Mutating a nanobody against a Paracoccus DUF5329 protein

The target is a DUF5329 domain-containing protein from Paracoccus.

Target sequence: MSAMKPAALALLVALAHPAQAEAPPPVVAQEIEALLDSIESSGCRFNRNGTWYAAEKVRPHLQTKLDYIAKRGKLTSTEQFIDLAASKSSVSGKPYLIQCGSDPEQASRAWLLQKLKALRS

Starting nanobody, numbered sequentially along the chain: QVQLVESGGGLVQAGGSLRLSCAASGYTYDEYMMGWFRQAPGKEREGVAAMFGDGSFPLYADSVKGRFTISRDKGKNTVYLQMDSLKPEDTATYYCAAKEFYDYSSKYKHWGQGTQVTVSS

Modelled complex:
């Protein structure tokens, strides 16, 4: 009789369920961290919505987006993060751009996928 | 199932201000991105502002930066667009839109009916 009531309470306390929001797979988390490190150390500048930012400004911005997405358990691959956070503007639909040294501009998505391929090789 | 209803449009003189509201229902706010779009006669619809559903990461089109502010009511499912220093070129039908934040396509899936903003010179 009494054991049933404590078990029911324990079940309700077990409903303090952070389990609805799962952490990304460890390999995905490691790859994303490496990509963020590559951005920070790149010496490149990044265009978002027509404005150019230094790499040191971009890294914290992407970290905060990562935290938002990961907290909600929706992040299952590194490519998904690149597409959700680092590829194009949610307001204009325009691609984010990167420019390194004297090289031509290119899409940030392409640059990040190239780095990801290098990480996996 | 997601329903969006805009209000607050009207006629205003150049240099004036308006606040648009978007009453949202049928959604869990932190699962969505919210955006404001506009379409002037004879022009394509363009993004104006966007943010995550909890109000984080506001983004703006270059044409409205420093003049418009996207926000949400903490206690209600209402998204706002504060429009200051209005110009005749801001004349358009304004739409509220939503998409799941984890949908990396550029297309917003849920749309309001629109509210007219007319800025006289």
């Amino acid at each position: 009789m009494s054991a049933m009531k404590p078990a029911a309470l324990a079940l309700l306390v077990a409903l303090a369920h952070p389990a609805q929001a799962e952490a990304p797979p460890p390999v995905v988390a490691q790859e994303i961290e490496a990509l963020l490190d590559s951005i920070e150390s790149s010496g490149c500048r990044f265009n978002r919505n027509g404005t150019w930012y230094a790499a040191e400004k971009v890294r914290p911005h992407l970290q905060t987006k990562l935290d938002y997405i990961a907290k909600r358990g929706k992040l299952t691959s590194t490519e998904q993060f690149i597409d959700l956070a680092a590829s194009k503007s949610s307001v204009s639909g325009k691609p984010y751009l990167i420019q390194c040294g004297s090289d031509p501009e290119q899409a940030s998505r392409a640059w990040l996928l190239q780095k990801l391929k290098a990480l996996r090789s | 199932q997601v329903q969006l209803v805009e209000s607050g449009g009207g006629l205003v003189q150049a240099g004036g201000s308006l606040r648009l509201s978007c009453a949202a229902s049928g959604y869990t706010y932190d699962e969505y991105m919210m955006g404001w779009f506009r379409q002037a006669p004879g022009k394509e619809r363009e993004g104006v502002a966007a943010m995550f559903g909890d109000g984080s990461f506001p983004l703006y089109a270059d044409s409205v930066k420093g003049r418009f502010t996207i926000s949400r009511d903490k206690g209600k499912n209402t998204v706002y667009l504060q429009m200051d220093s209005l110009k005749p070129e801001d004349t358009a039908t304004y739409y509220c839109a939503a998409k799941e934040f984890y949908d990396y396509s550029s297309k917003y899936k849920h749309w309001g009916q629109g509210t007219q903003v007319t800025v006289s010179s």

Every structure and binding effect here comes from computation, and none has been measured.

Round 1. The first mutation is valine in place of Ala50, a CDR2 residue that rests against the target's Val91. The prediction for this variant shows essentially no change in affinity. Val50 reaches both Ser90 and Val91 on that target loop, but the binder's Leu59 loses its hold on Val91, so one contact may simply pay for another. The starting design remains the incumbent.

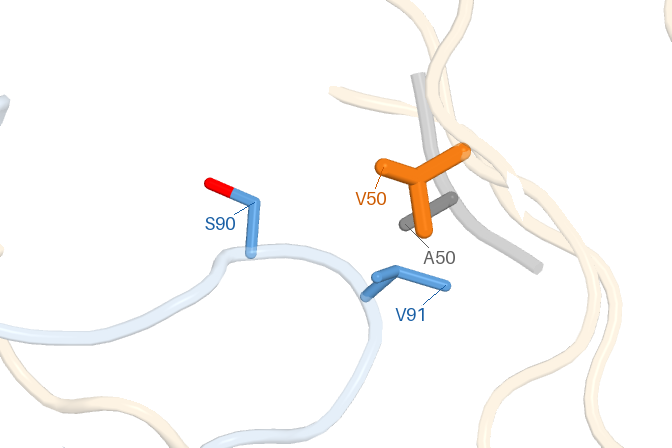
Valine in place of Ala50 beside the target's Ser90 and Val91, with the old side chain gray, the new one orange and target residues blue. Only one of the repeated predictions is pictured each time, with dashes for its possible hydrogen bonds; the text goes by what most predictions agree on, which may be fewer bonds.

Round 2. Next come tryptophan in place of Phe57 (CDR2) and glutamate in place of Asp103 (CDR3). Phe57 lies against the target's helical His61, Thr64 and Lys65, while Asp103 only grazes its Leu84. Predicted affinity drops sharply, and no reliable binding pose emerges. Tryptophan may be too bulky against that helix, but I can't separate its effect from the glutamate's.

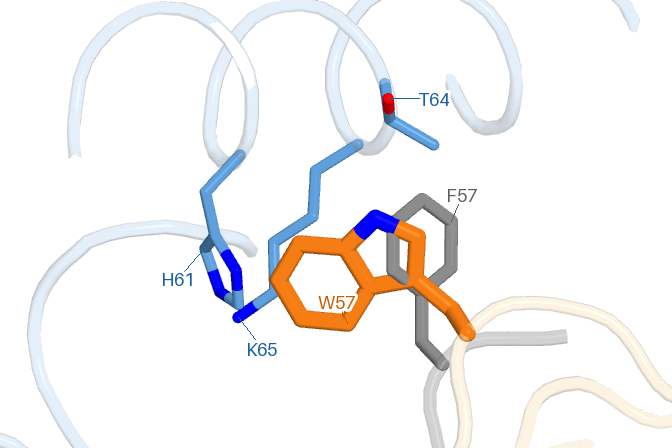
Tryptophan in place of Phe57, with the target's His61, Thr64 and Lys65.

Round 3. This round puts tyrosine in place of Glu31 and arginine in place of Tyr32, both in CDR1. The old residues just brush the target's Lys74 and Tyr68, respectively. Once these mutations are made, the modelled interaction is badly undermined, leaving no trustworthy pose. Removing an acid and adding a base could be costly near the target's Arg72 and Lys74, though the loop's shape might also suffer.

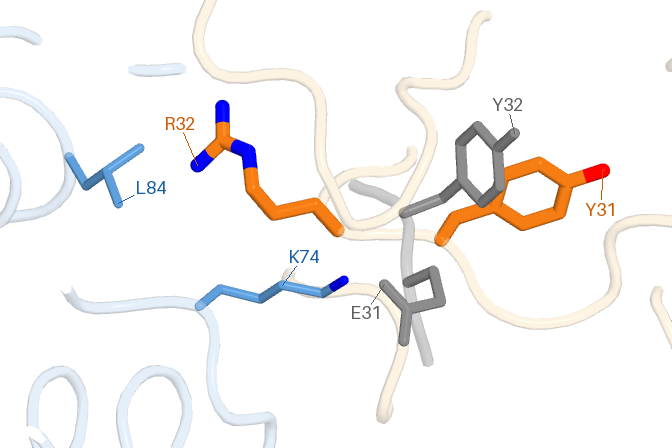
Tyrosine in place of Glu31 and arginine in place of Tyr32, laid onto the earlier design's pose, with the target's Lys74 and Leu84.

Round 4. Here we have valine in place of Leu59 (CDR2) and valine in place of Tyr104 (CDR3). Leu59 touches the target's Val91, and Tyr104 sits on its Asp83 and Leu84. According to the prediction, this variant binds better than the incumbent. Both valines keep those contacts, and Val104 adds a backbone hydrogen bond with the target's Lys88. Smaller side chains may let the surfaces settle closer, though neither mutation can be credited alone. Both are carried forward.

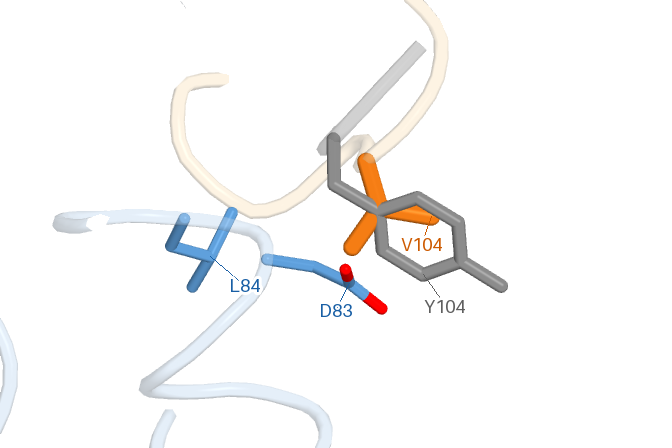
Valine in place of Tyr104, with the target's Asp83 and Leu84.

Round 5. The mutations are glutamate in place of Asp30 (CDR1) and arginine in place of Tyr108 (CDR3). Asp30 forms a salt bridge with the target's Arg72 in the starting model, but in the incumbent's it only skims Tyr68 and Arg72. Tyr108 hydrogen-bonds to the backbone of the target's Ser90. My read on the prediction is a large loss in affinity, with no dependable pose. Arginine would probably struggle to reproduce tyrosine's hydrogen-bond geometry, but the longer acid could also contribute.

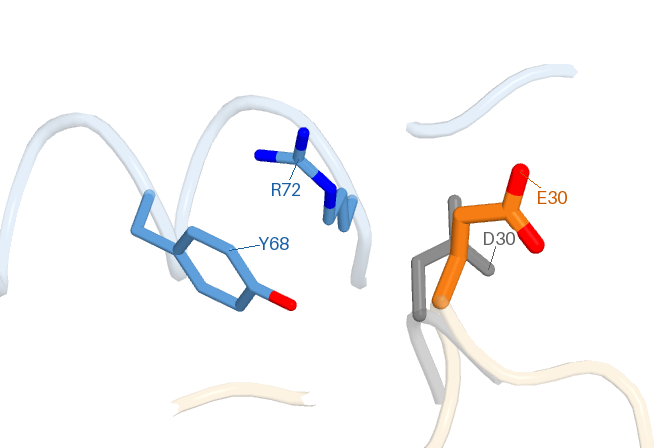
Glutamate in place of Asp30, with the target's Tyr68 and Arg72.

Round 6. Now try leucine in place of Tyr102, a CDR3 residue lying against the target's Lys74. According to the prediction, this makes the binder worse at holding the target. Leu102 touches both Lys74 and Leu84, but the binder's neighboring Phe101 comes off Lys74. That suggests the change disturbs how this part of CDR3 sits. Tyr102 stays.

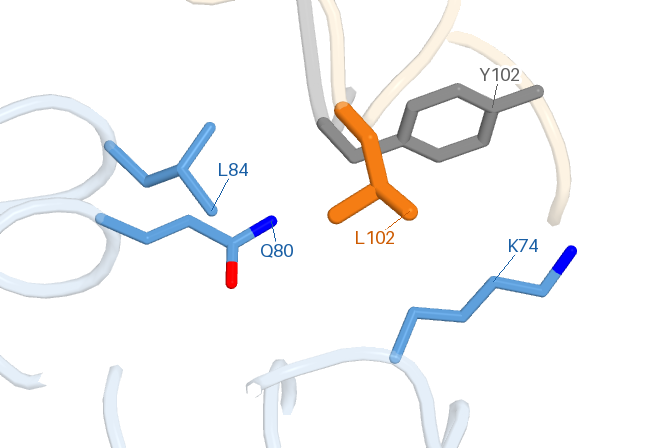
Leucine in place of Tyr102, with the target's Lys74, Gln80 and Leu84.

Round 7. This variant has phenylalanine in place of Val59, which contacts the target's Val91. Evaluated against the target, it shows a predicted loss in affinity. The ring meets the target's Lys65 and Ser90 and gives up Val91. It is likely too large to sit where valine does, and so abandons a good hydrophobic match.

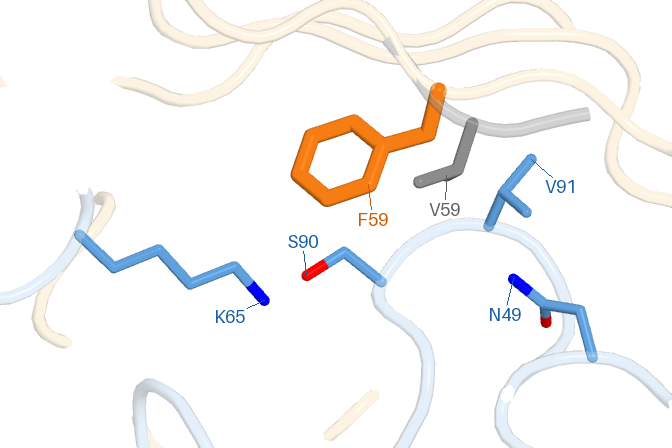
Phenylalanine in place of Val59, with the target's Asn49, Lys65, Ser90 and Val91.

Round 8. Take leucine in place of Phe57, whose ring currently spans the target's His61, Thr64, Lys65 and Tyr68. Predicted affinity goes up. Leu57 keeps only Thr64 and Lys65, so the gain doesn't come from touching more residues. My inference is that a smaller, more flexible hydrophobic side chain fits this helix more comfortably. Leu57 joins the incumbent.

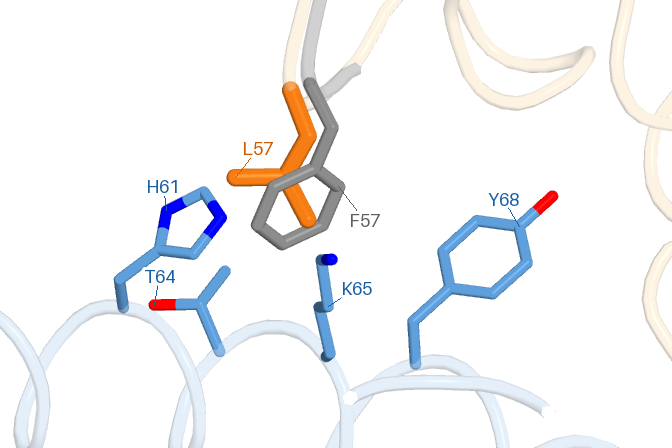
Leucine in place of Phe57, with the target's His61, Thr64, Lys65 and Tyr68.

Round 9. The mutation is aspartate in place of Glu31, which has no consistent contact with the target in the incumbent. With it, the modelled interaction is preserved at about the same level. Asp31 finds no lasting partner either, and shortening a peripheral side chain while keeping its charge plausibly changes little. Glu31 is retained.

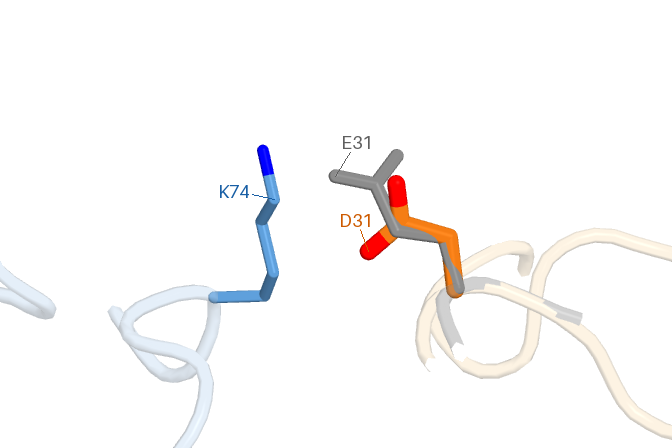
Aspartate in place of Glu31, with the target's Lys74.

Round 10. This pair is serine in place of Ala50 and arginine in place of Val104. Ala50 sits against the target's Ser90 and Val91, and Val104 against its Asp83 and Leu84. The variant is predicted to bind far worse than the incumbent, and it has no credible pose. Arginine might in principle pair with Asp83, but both mutations put polar groups against hydrophobic target residues, and either could be responsible.

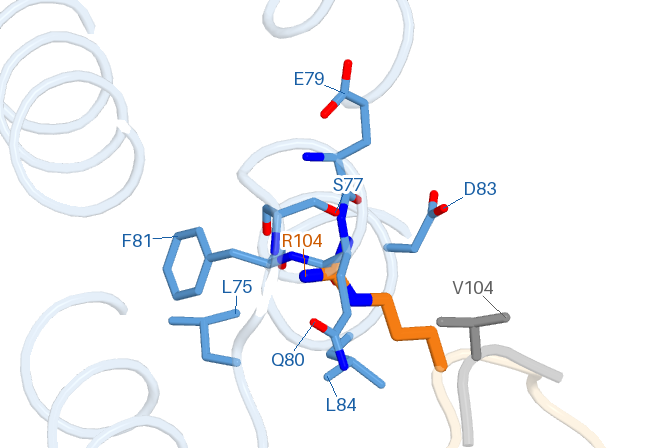
Arginine in place of Val104, laid onto the earlier design's pose, with target residues including Gln80, Phe81, Asp83 and Leu84.

Round 11. Leucine in place of Tyr102 comes up again, now with Leu57 in the binder. The tyrosine still leans on the target's Lys74. I read the prediction as a loss in affinity. Leu102 also touches Lys74, so the contacts don't explain the drop, but it agrees with round 6.

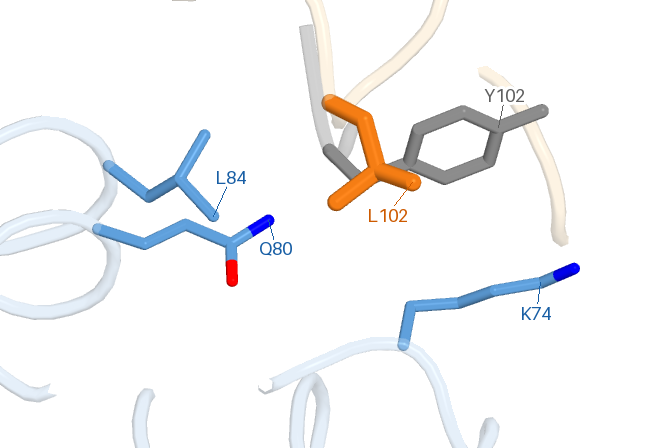
Leucine in place of Tyr102 in the Leu57 background, with the target's Lys74, Gln80 and Leu84.

Round 12. Next is phenylalanine in place of Tyr102, which keeps the ring that meets the target's Lys74 and removes the hydroxyl. According to the prediction, the binder becomes much worse at holding the target. Phe102 touches the target's Ile69, Lys74 and Leu84, so wider contact is no help here. The hydroxyl may keep the ring properly placed, though no hydrogen bond to the target shows this, and it's unclear why leucine costs less.

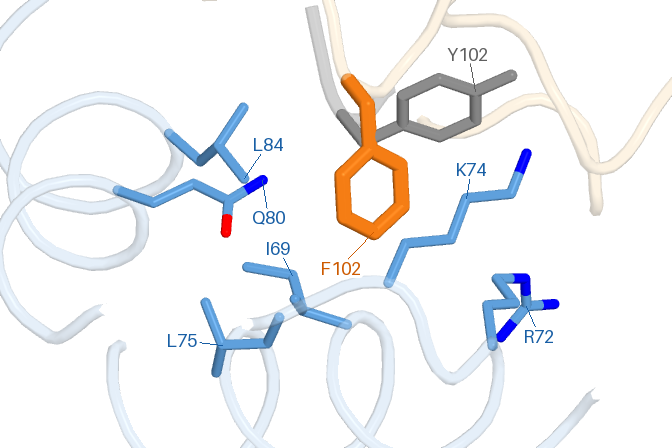
Phenylalanine in place of Tyr102, with target residues including Ile69, Arg72, Lys74 and Leu84.

Round 13. Aspartate in place of Tyr102 puts an acid where the ring meets the target's Lys74. The computed result is a large loss in affinity. Asp102 does form a salt bridge with Lys74, and the binder's Asp62 gains a hydrogen bond to the target's Thr51, but the binder's Asp30 loses its salt bridge with Arg72. An exposed ion pair apparently can't replace the tyrosine's fit.

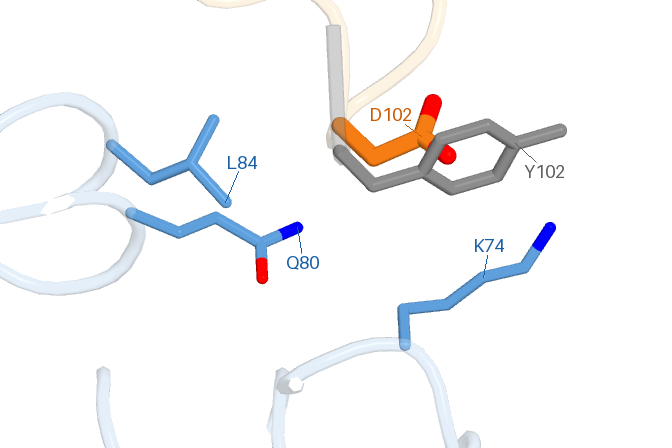
Aspartate in place of Tyr102, with the target's Lys74, Gln80 and Leu84.

Round 14. This round puts aspartate in place of Phe52, a CDR2 residue that packs against the target's Lys65 and Tyr68. Predicted affinity falls steeply. Asp52 makes a salt bridge with that lysine but leaves Tyr68. The binder's Asp54 loses both Tyr68 and its salt bridge with Arg72, while Leu57 slides from Thr64 to His61. The ring at 52 seems to seat the whole loop on the helix.

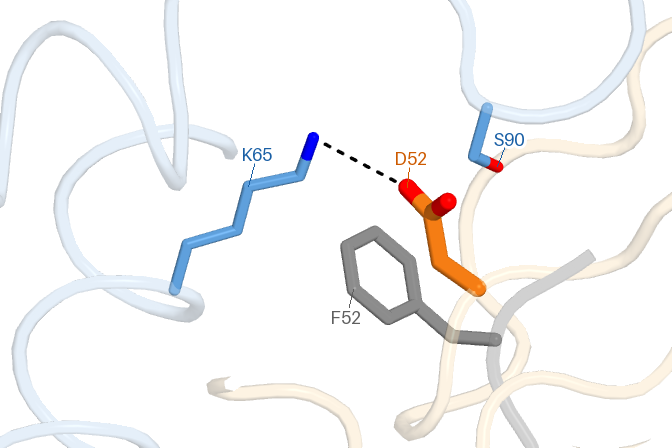
Aspartate in place of Phe52, with the old binder laid onto the new pose and the target's Lys65 and Ser90 shown.

Round 15. The mutations are asparagine in place of Asp30 and leucine in place of Val104. In this incumbent, Asp30 makes backbone hydrogen bonds with the target's Tyr68 and Arg72, plus the Arg72 salt bridge. Val104 rests on the target's Asp83 and Leu84. Once both are changed, the predicted interaction is weakened. Asn30 keeps the hydrogen bonds without the salt bridge. Leu104 keeps valine's contacts and makes a backbone hydrogen bond with the target's Lys88, while the binder's Met33 leaves Ser90. I suspect the missing charge, but leucine's extra bulk can't be excluded.

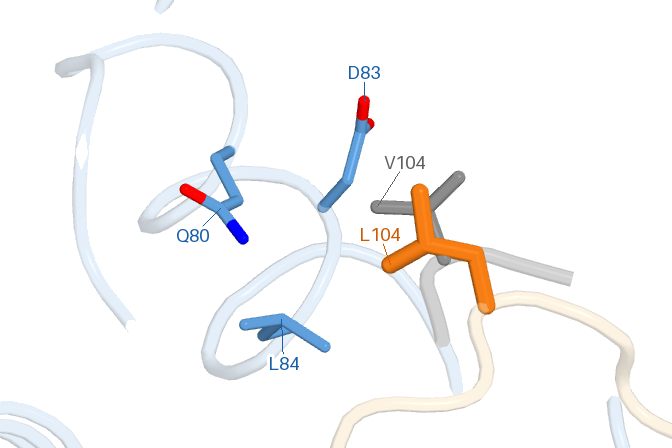
Leucine in place of Val104, with the target's Gln80, Asp83 and Leu84.

Round 16. Here we have tryptophan in place of Phe52 and lysine in place of Leu57. Phe52 covers the target's Lys65 and Tyr68, and Leu57 its Thr64 and Lys65. According to the prediction, the variant binds worse than the incumbent. Trp52 extends to the target's Ile69, Lys57 touches Thr64 and hydrogen-bonds to His61, and the binder's Val59 picks up Asn49. Crowding by the larger ring, or a positive charge near the target's Lys65, could outweigh these additions.

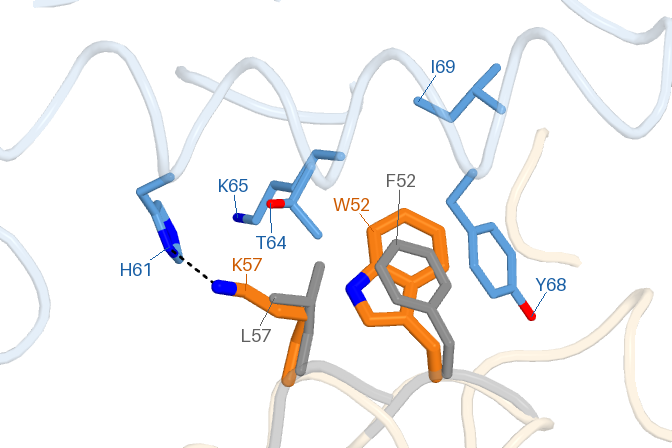
Tryptophan in place of Phe52 and lysine in place of Leu57, with the target's His61, Thr64, Lys65, Tyr68 and Ile69.

Round 17. Now consider tyrosine in place of Phe52, adding a hydroxyl to the ring that sits on the target's Lys65 and Tyr68. My read on the prediction is a gain in affinity. Tyr52 touches the same residues, so the contacts alone don't account for it. A ring of similar size with a polar tip may suit this partly polar surface. Tyr52 goes into the incumbent.

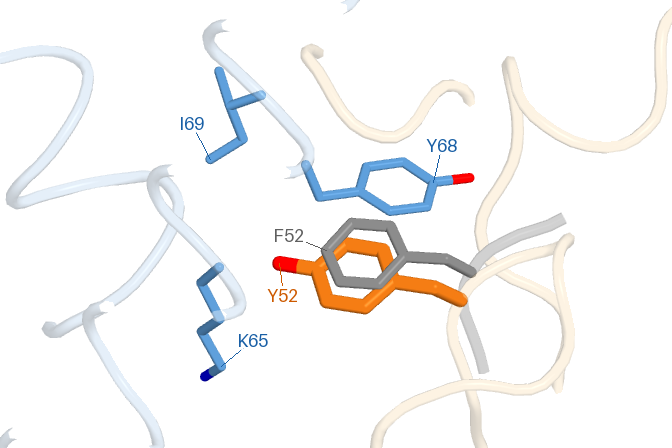
Tyrosine in place of Phe52, with the target's Lys65, Tyr68 and Ile69.

Round 18. This variant has serine in place of Asp54, a CDR2 residue currently touching the target's Tyr68. According to the prediction, it makes the binder worse at holding the target. Ser54 still meets Tyr68, but the binder's Met33 loses the target's Ser90. Asp54 pairs with the target's Arg72 in some earlier models, so its charge may help even without a steady salt bridge. Asp54 stays.

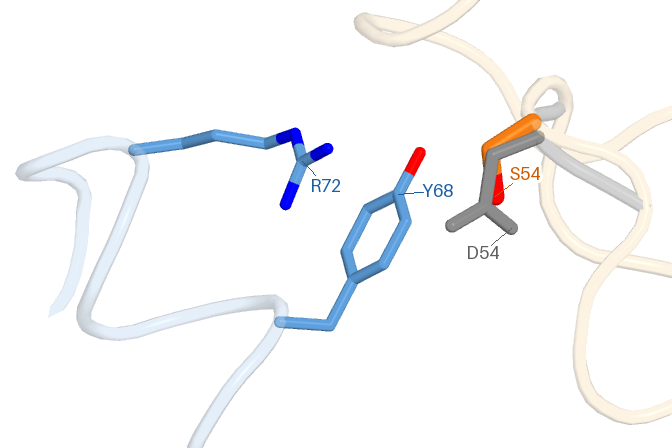
Serine in place of Asp54, with the target's Tyr68 and Arg72.

The best design overall is the round 17 variant, with tyrosine in place of Phe52, leucine in place of Phe57, and valines in place of Leu59 and Tyr104. It is predicted to bind far better than the starting nanobody, with a confidently modelled interface.

Final sequence: QVQLVESGGGLVQAGGSLRLSCAASGYTYDEYMMGWFRQAPGKEREGVAAMYGDGSLPVYADSVKGRFTISRDKGKNTVYLQMDSLKPEDTATYYCAAKEFYDVSSKYKHWGQGTQVTVSS

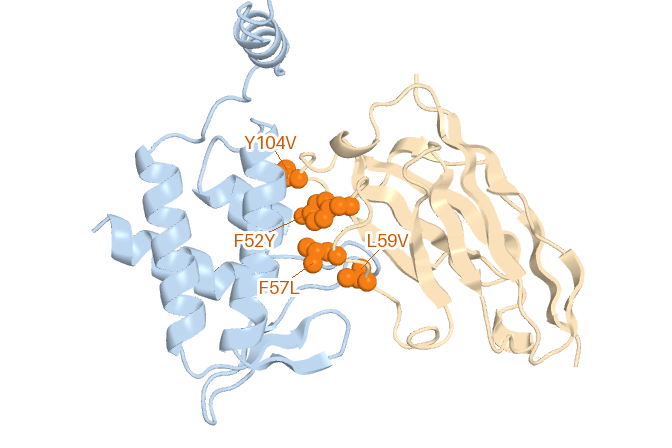
The final complex, with the target pale blue, the binder pale orange and the side chains that differ from the start as orange spheres.

So what does this target want? Along its helix from Thr64 to Arg72, the predictions favor a binder with tyrosine at 52 over Lys65 and Tyr68, a moderate-sized leucine at 57, and aspartates at 30 and 54 near Tyr68 and Arg72. The binder's Phe101 covers Tyr68, Ile69, Arg72 and Lys74, though it is never mutated here. Beside it, position 102 favors tyrosine against the target's Lys74 over every replacement tried.

Elsewhere the predictions lean toward compact hydrophobic side chains: alanine or valine at 50 and valine at 59 against the target's Val91, and valine at 104 against its Asp83 and Leu84. The two retained valines arrive together, so their individual worth is uncertain. The binder's Met33 and Tyr108 hold the target's Ser90, and the binder's framework Lys65 hydrogen-bonds to the target's Thr51.

The predictions argue against phenylalanine at 59, removing the charge at 54, and trading the rings at 52 or 102 for aspartate, even when a salt bridge results. Every variant that adds arginine, lysine or tryptophan also fares worse, although each carries a second mutation. On this lysine-rich surface, they favor a close fit and well-placed existing acids over extra bulk or extra contacts.